Engineer: The target is translation initiation factor 1A from Thermoproteaceae: MARLRIINFYRSAYCSAMSEFRLPGEGEILGKVIEMLGDGRFKVICADGQIRVARLPGRLRRRLWLKAGDYVIVALWDFDREKGDIVHKYEKRDVEELKRRGFAEAIEALDSYA

The starting nanobody, numbered sequentially along its chain, is: EVKLVESGGGLVQPGGSLRLSCAASGSVSKILAMGWYRQTPGKQRDLVADIAKWGIIFYGDSVKGRFTISRDNTKNTVYLQMNSLKPEDTAVYYCYGRVLGSIDYWGQGTQVTVSS

Computed backbone of the complex, before any changes:
Amino acid sequence: MARLRIINFYRSAYCSAMSEFRLPGEGEILGKVIEMLGDGRFKVICADGQIRVARLPGRLRRRLWLKAGDYVIVALWDFDREKGDIVHKYEKRDVEELKRRGFAEAIEALDSYA
Amino acid sequence: EVKLVESGGGLVQPGGSLRLSCAASGSVSKILAMGWYRQTPGKQRDLVADIAKWGIIFYGDSVKGRFTISRDNTKNTVYLQMNSLKPEDTAVYYCYGRVLGSIDYWGQGTQVTVSS
Repeated sequence: MARLRIINFYRSAYCSAMSEFRLPGEGEILGKVIEMLGDGRFKVICADGQIRVARLPGRLRRRLWLKAGDYVIVALWDFDREKGDIVHKYEKRDVEELKRRGFAEAIEALDSYA
Repeated sequence: EVKLVESGGGLVQPGGSLRLSCAASGSVSKILAMGWYRQTPGKQRDLVADIAKWGIIFYGDSVKGRFTISRDNTKNTVYLQMNSLKPEDTAVYYCYGRVLGSIDYWGQGTQVTVSS
């Protein structure tokens, strides 16, 4: 008989739900799309103040539709930190939660970019 | 205005260590990253290390594993711990502050000399 992990599953599912909100991790940075460059490439102003060319990897191109003003997570390339891959897009509703998670100042800074 | 003041440079023998400090004052809220460039006479400035307000850190290839940048947000100060120093690390080290899209603030520079 398979052991039910109801409590562990509940805690795992509960922890996953509480932490399922995607935040920038190691090697990743919050940014805002400022220009579409074509061929899945985007100019992104990042929260460290740098403007980068980031690409949308093939597996995400079918699922993510990016436009200027979208907030994204950029995973920086190890060998060229001036470039990166877009690995996440925040929906409009998620931006308020992102602010609550400690990124309010970062978003305010990104929004000040003309 | 933002003012950046470096300290901690000096003369050290190969294999030694130094710790640089850069204190930011004034209108510091717009600084999104701070870091260090270094310059040898006759050469362009090279990136040494960069630390963003929200945690992202970069190192130049020649200093990875030997140098550590850190930040004290309560003092608006960044530190560069330089270990295993080599003669090639001899340079003037400049602290900088980056705002959106550009580096707008530079310190006066501090000399680091690694020599027997």

Analyst: All structures and binding changes here come from computer predictions, not measurements.

Engineer: What does L32F do in the nanobody's CDR1?

Analyst: It is predicted to weaken binding. The leucine rests against the target's D48, G49 and A109, and with phenylalanine no reliable pose emerges. The ring may be too bulky for that spot.

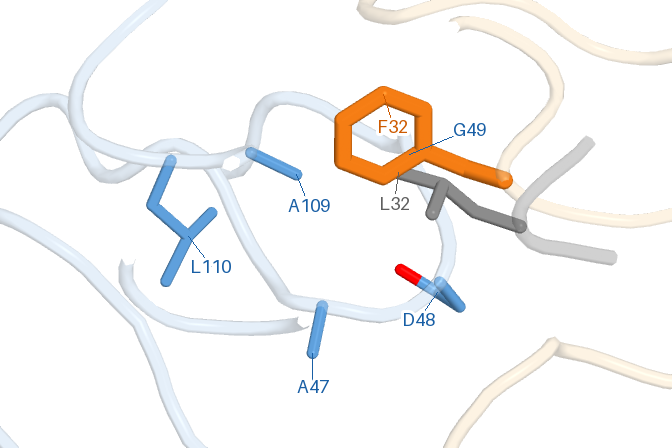
L32F near target D48, G49 and A109, with the old side chain in gray, the new one in orange and target residues in blue. Throughout, dashed lines are the polar contacts of just the one model drawn; some don't hold up in repeat predictions, and the text doesn't count them.

Engineer: And A33K, next door?

Analyst: Predicted binding is essentially unchanged, so the baseline stays. Alanine simply touches target D48, while lysine adds a salt bridge to it and a hydrogen bond to target Q50. However, it also approaches the target's positive R52 and R81, and binder L32 loses target A109, which may cancel the gains.

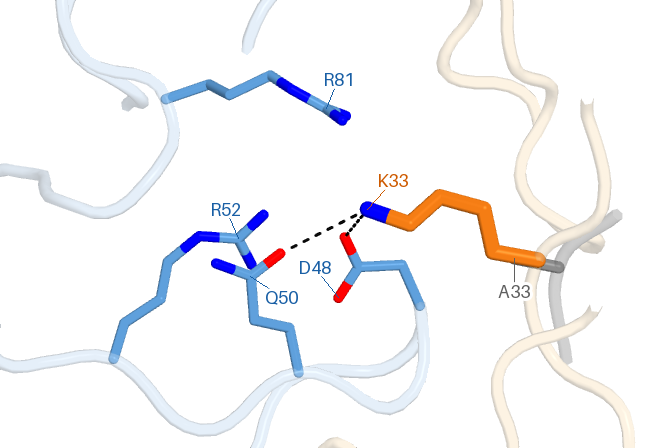
A33K among target D48, Q50, R52 and R81.

Engineer: What about L100G in CDR3?

Analyst: Binding is predicted to weaken sharply. The leucine lies against target I45, A109, S112 and Y113, a largely hydrophobic patch. Glycine has no side chain to cover it and makes the loop more flexible, which may be why the complex cannot be placed with confidence.

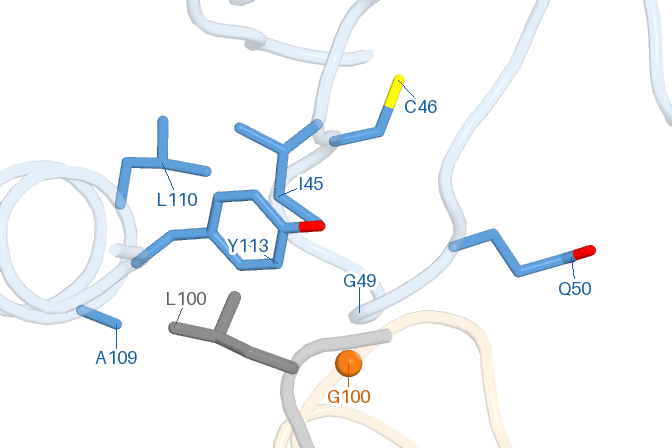
L100G laid onto the baseline pose, near target I45, A109 and Y113.

Engineer: Suppose we combine F58W in CDR2 with G101P in CDR3.

Analyst: Together they are predicted to weaken binding. F58 touches target L76 and R81, but tryptophan keeps only R81. Proline, which has no backbone NH, meets target Y113 and loses the glycine's backbone hydrogen bond to target G49. Binder D50 gains a salt bridge to target R81, while binder R98 leaves target Q50. Neither mutation can be blamed alone.

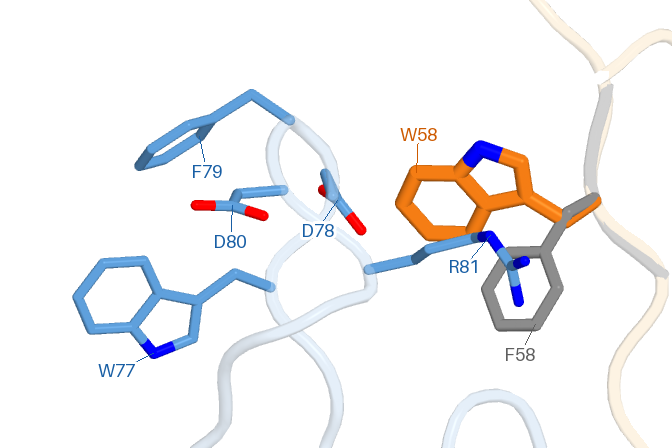
F58W near target W77 to R81, with the old binder laid onto the new pose.

Engineer: How does L100Y fare?

Analyst: It is predicted to weaken binding greatly, and the pose becomes uncertain. Taken with the glycine result, this suggests the patch around target I45 and Y113 suits a medium-sized aliphatic group better than a large ring with a polar tip.

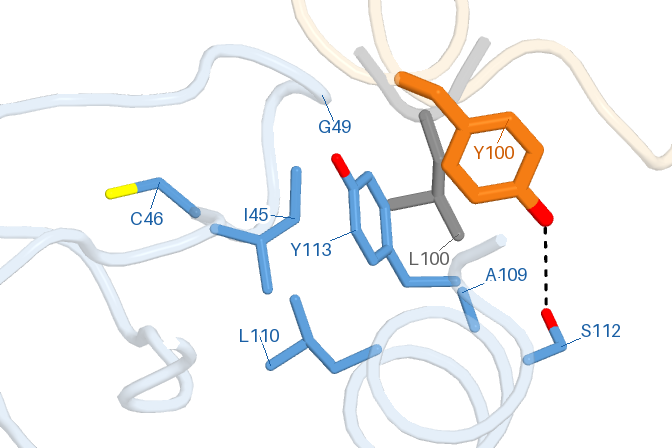
L100Y near target I45, A109, S112 and Y113.

Engineer: And S102Y, further along CDR3?

Analyst: Weaker binding is predicted. Serine and tyrosine both only graze target G49, but in this design binder R98 loses its packing against target G49 and Q50. The ring may disturb the loop while adding nothing of its own.

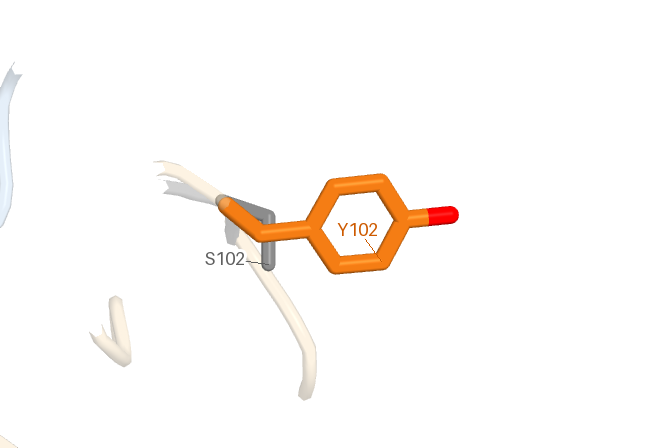
S102Y, with no target residue close enough to draw.

Engineer: What happens with I103V?

Analyst: This is predicted to strengthen binding, and it becomes the baseline. Neither residue makes lasting contact with the target, but neighboring binder S102 gains a hydrogen bond to the backbone of target I51. The smaller side chain may let CDR3 settle against that strand. The same bond appears with A33K without a net gain, though, so it may not be the whole explanation.

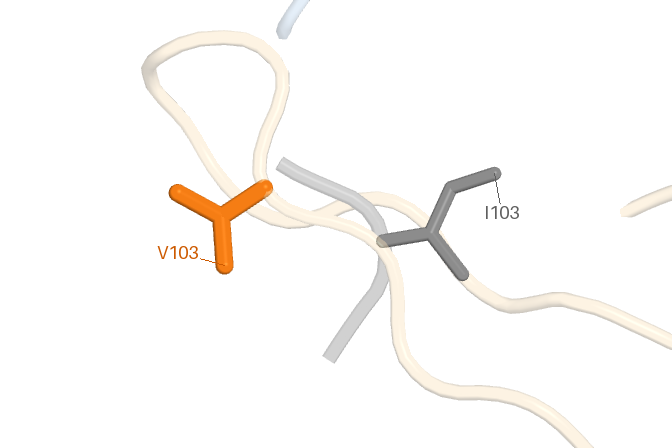
I103V, with no target residue close enough to draw.

Engineer: With V103 in place, what does L100I do?

Analyst: It too is predicted to strengthen binding, and is carried forward. In this baseline the leucine touches target I45 and Y113. Isoleucine keeps both and also reaches target L110. It is the same size but branches closer to the backbone, which seems to fit the hydrophobic patch better. The design comes out ahead even though binder R98 loses its salt bridge to target D48.

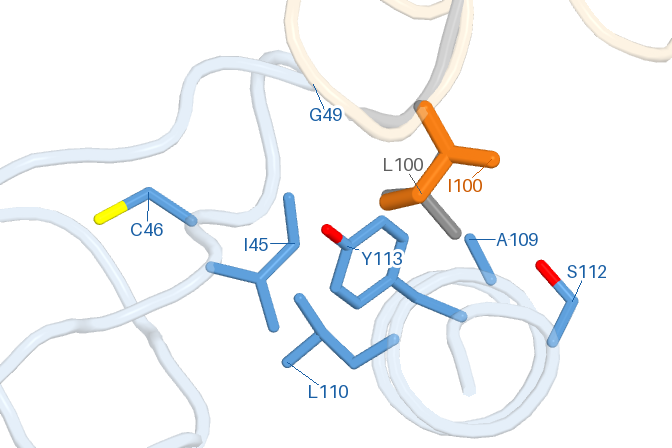
L100I near target I45, L110 and Y113.

Engineer: What about G101R together with S102T?

Analyst: The pair is predicted to weaken binding severely. In the baseline, binder G101 and S102 both make backbone hydrogen bonds to target G49, and S102 also bonds to the backbone of target I51. Those bonds vanish: arginine leans on target Y113 and threonine merely brushes G49. Binder I100 also loses target L110, and a salt bridge from binder K53 to target E105 does not make up the difference. The loop probably needs small residues here, though the two effects cannot be separated.

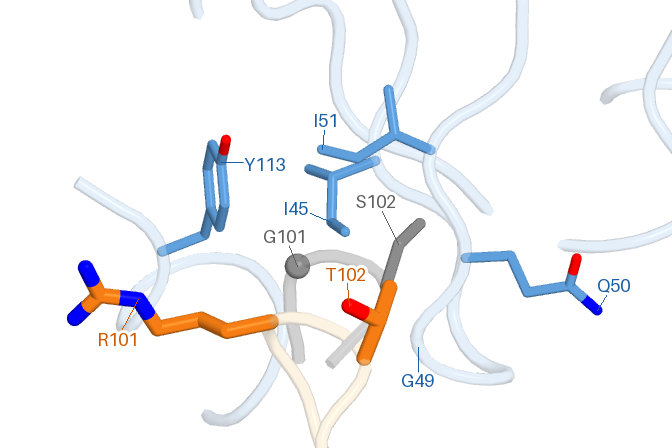
G101R and S102T near target G49, Q50, I51 and Y113.

Engineer: Back in CDR2, how about I56T?

Analyst: It makes little difference to predicted binding, so I56 stays. Packing against target I29 gives way to a hydrogen bond with the backbone of target E28, and binder D50 and Y96 pick up contacts with target R81. It looks like an even trade of hydrophobic for polar contact.

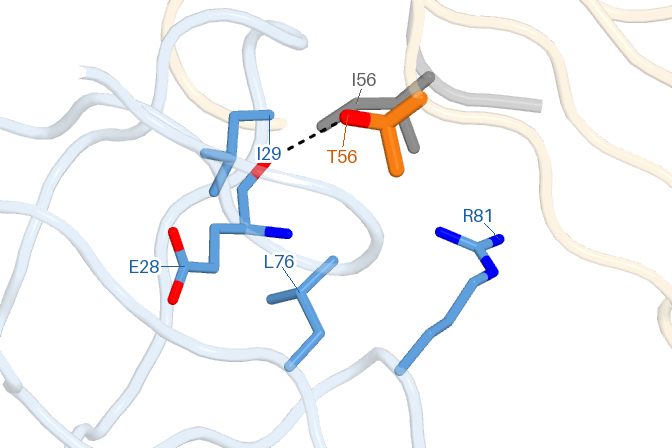
I56T near target E28, I29, L76 and R81.

Engineer: And I56T combined with F58Y?

Analyst: Again predicted binding holds level, and the baseline stands. Threonine makes the same exchange, and tyrosine lies against target R81 just as phenylalanine does. Binder R98 adds a hydrogen bond to target Q50, with no evident benefit.

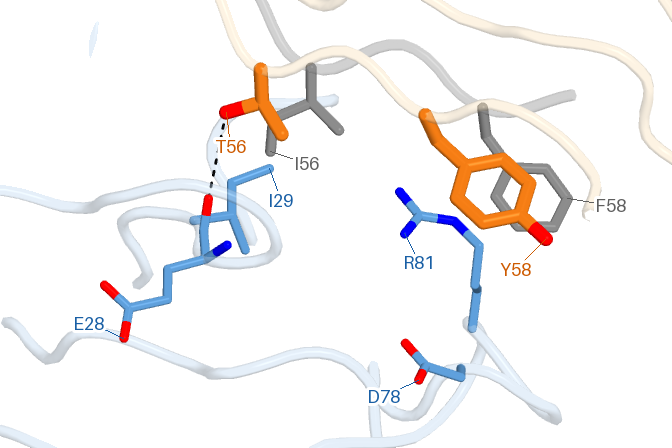
I56T and F58Y near target E28, I29, D78 and R81.

Engineer: What if I56S is paired with S102R?

Analyst: That design is predicted to weaken binding. Serine at 56 gives up the packing on target I29, only skimming it and target D48. Arginine at 102 loses the hydrogen bonds to target G49 and I51. Either loss could contribute.

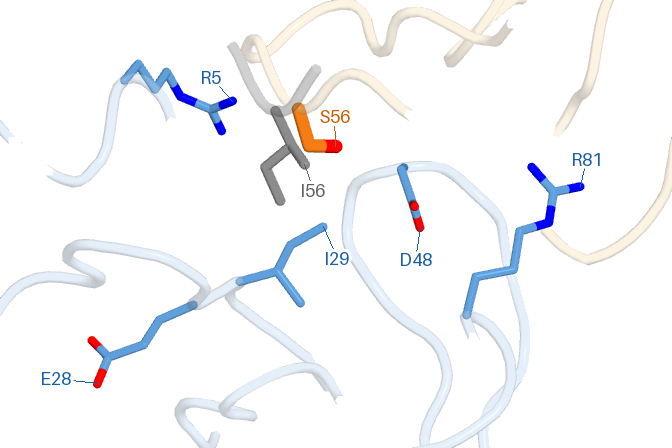
The I56S site near target E28, I29 and D48.

Engineer: How about S102P alone?

Analyst: A steep drop in binding is predicted. Proline has neither a backbone NH nor a hydroxyl, and position 102 loses its hold on target G49 and I51. Binder G101's bond to G49 goes too, suggesting that the rigid ring bends this stretch away from the target's strand. The salt bridge from binder K53 to target E105 reappears without rescuing the design.

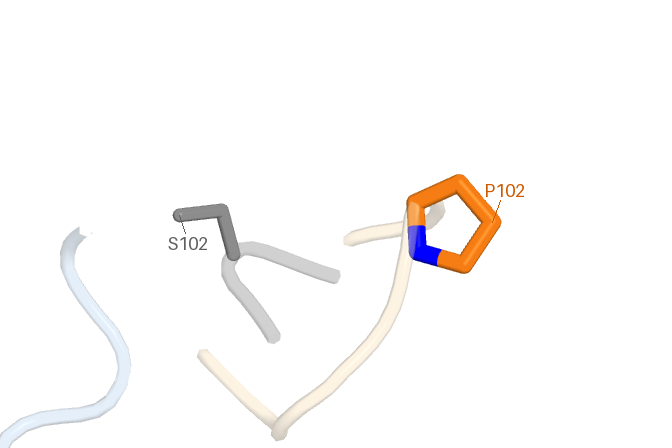
S102P, with the old binder laid onto the new pose and no target residue close enough to draw.

Engineer: What does L32N do in CDR1?

Analyst: It is predicted to weaken binding drastically, leaving no dependable pose. Asparagine is close to leucine in size, but puts a polar amide where leucine fits against target D48, G49 and A109. Alongside L32F, that suggests both hydrophobicity and shape matter here.

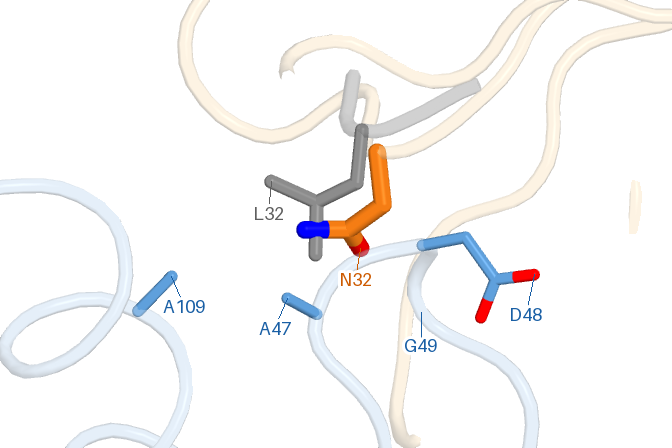
L32N laid onto the baseline pose, near target A47, D48, G49 and A109.

Engineer: And R98H with G101A?

Analyst: Much weaker binding is predicted, and the binder's placement is unclear. R98 normally lies along target G49 and Q50, while G101 bonds to the G49 backbone. Histidine has less reach, and alanine restricts the backbone shapes open to glycine, so either could be responsible.

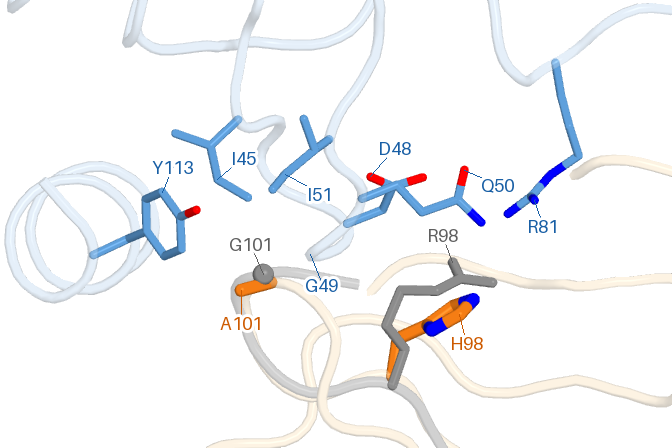
R98H and G101A near target D48, G49, Q50 and Y113.

Engineer: What does F58Y do by itself?

Analyst: Predicted binding stays about the same, as does the baseline. Both rings lie against target R81, so the hydroxyl seems merely tolerated. New contacts from binder W54 to target A109 and from binder R98 to target Q50 bring no clear gain.

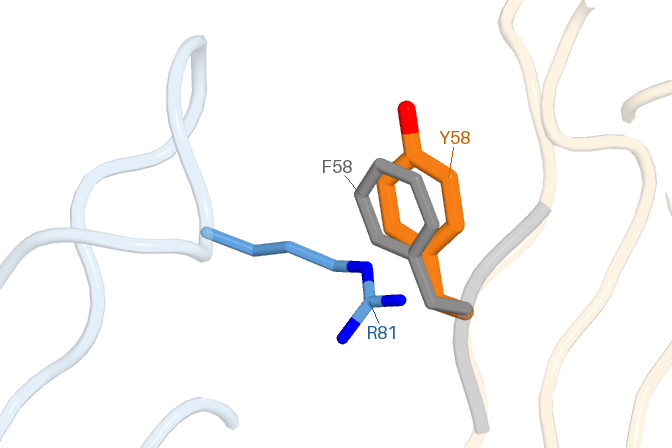
F58Y beside target R81.

Engineer: And F58Y together with D104E in CDR3?

Analyst: This combination is predicted to strengthen binding and becomes the baseline. Tyrosine still rests on target R81, and binder I56 gains contact with target G27. Since F58Y alone is neutral, D104E appears to make the difference, at least alongside tyrosine. Neither aspartate nor glutamate at 104 steadily touches the target, so the contacts do not explain why.

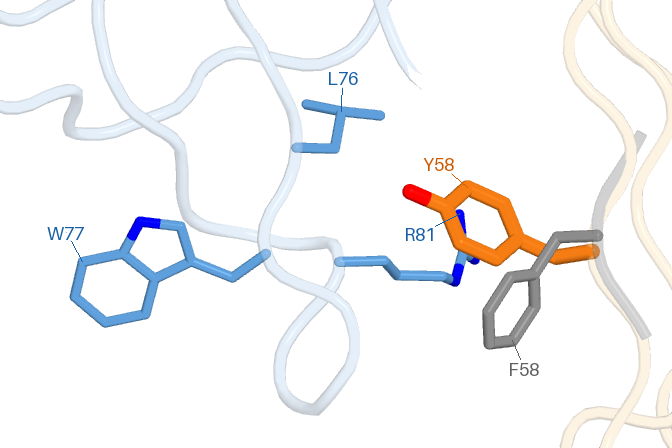
The F58Y site near target L76, W77 and R81.

Engineer: Which design is best overall?

Analyst: That last one, carrying F58Y, L100I, I103V and D104E. Its interface is modelled with confidence, and it is predicted to bind far more strongly than the starting nanobody: EVKLVESGGGLVQPGGSLRLSCAASGSVSKILAMGWYRQTPGKQRDLVADIAKWGIIYYGDSVKGRFTISRDNTKNTVYLQMNSLKPEDTAVYYCYGRVIGSVEYWGQGTQVTVSS

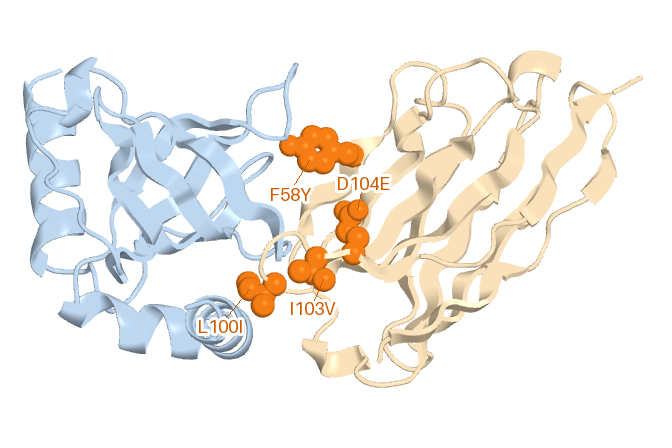
The final complex, with the target pale blue, the binder pale orange and side chains that differ from the start as orange spheres.

Engineer: So what does this target want from a binder?

Analyst: The predictions favor a medium-sized aliphatic residue at binder position 100, with isoleucine the best tried against target I45, L110 and Y113. They favor leucine at 32 against target D48, G49 and A109. Binder G101 and S102 hold the backbone of target G49 and I51, with R98 lying alongside on G49 and Q50, although the mutations at 98 and 101 only appear in pairs. Behind them, V103 and E104 seem to help indirectly.

CDR2 looks more forgiving: position 56 accepts isoleucine or threonine, and 58 accepts phenylalanine or tyrosine against target R81. In the final model, binder D50 forms a salt bridge with R81, and binder W54 covers target A47, E105 and A106, though neither position is varied.

The predictions argue against glycine or tyrosine at 100, phenylalanine or asparagine at 32, and proline or bulky residues in the 101 to 102 stretch. An added salt bridge is no guarantee of stronger predicted binding here, where close hydrophobic fit and backbone hydrogen bonds appear to matter more.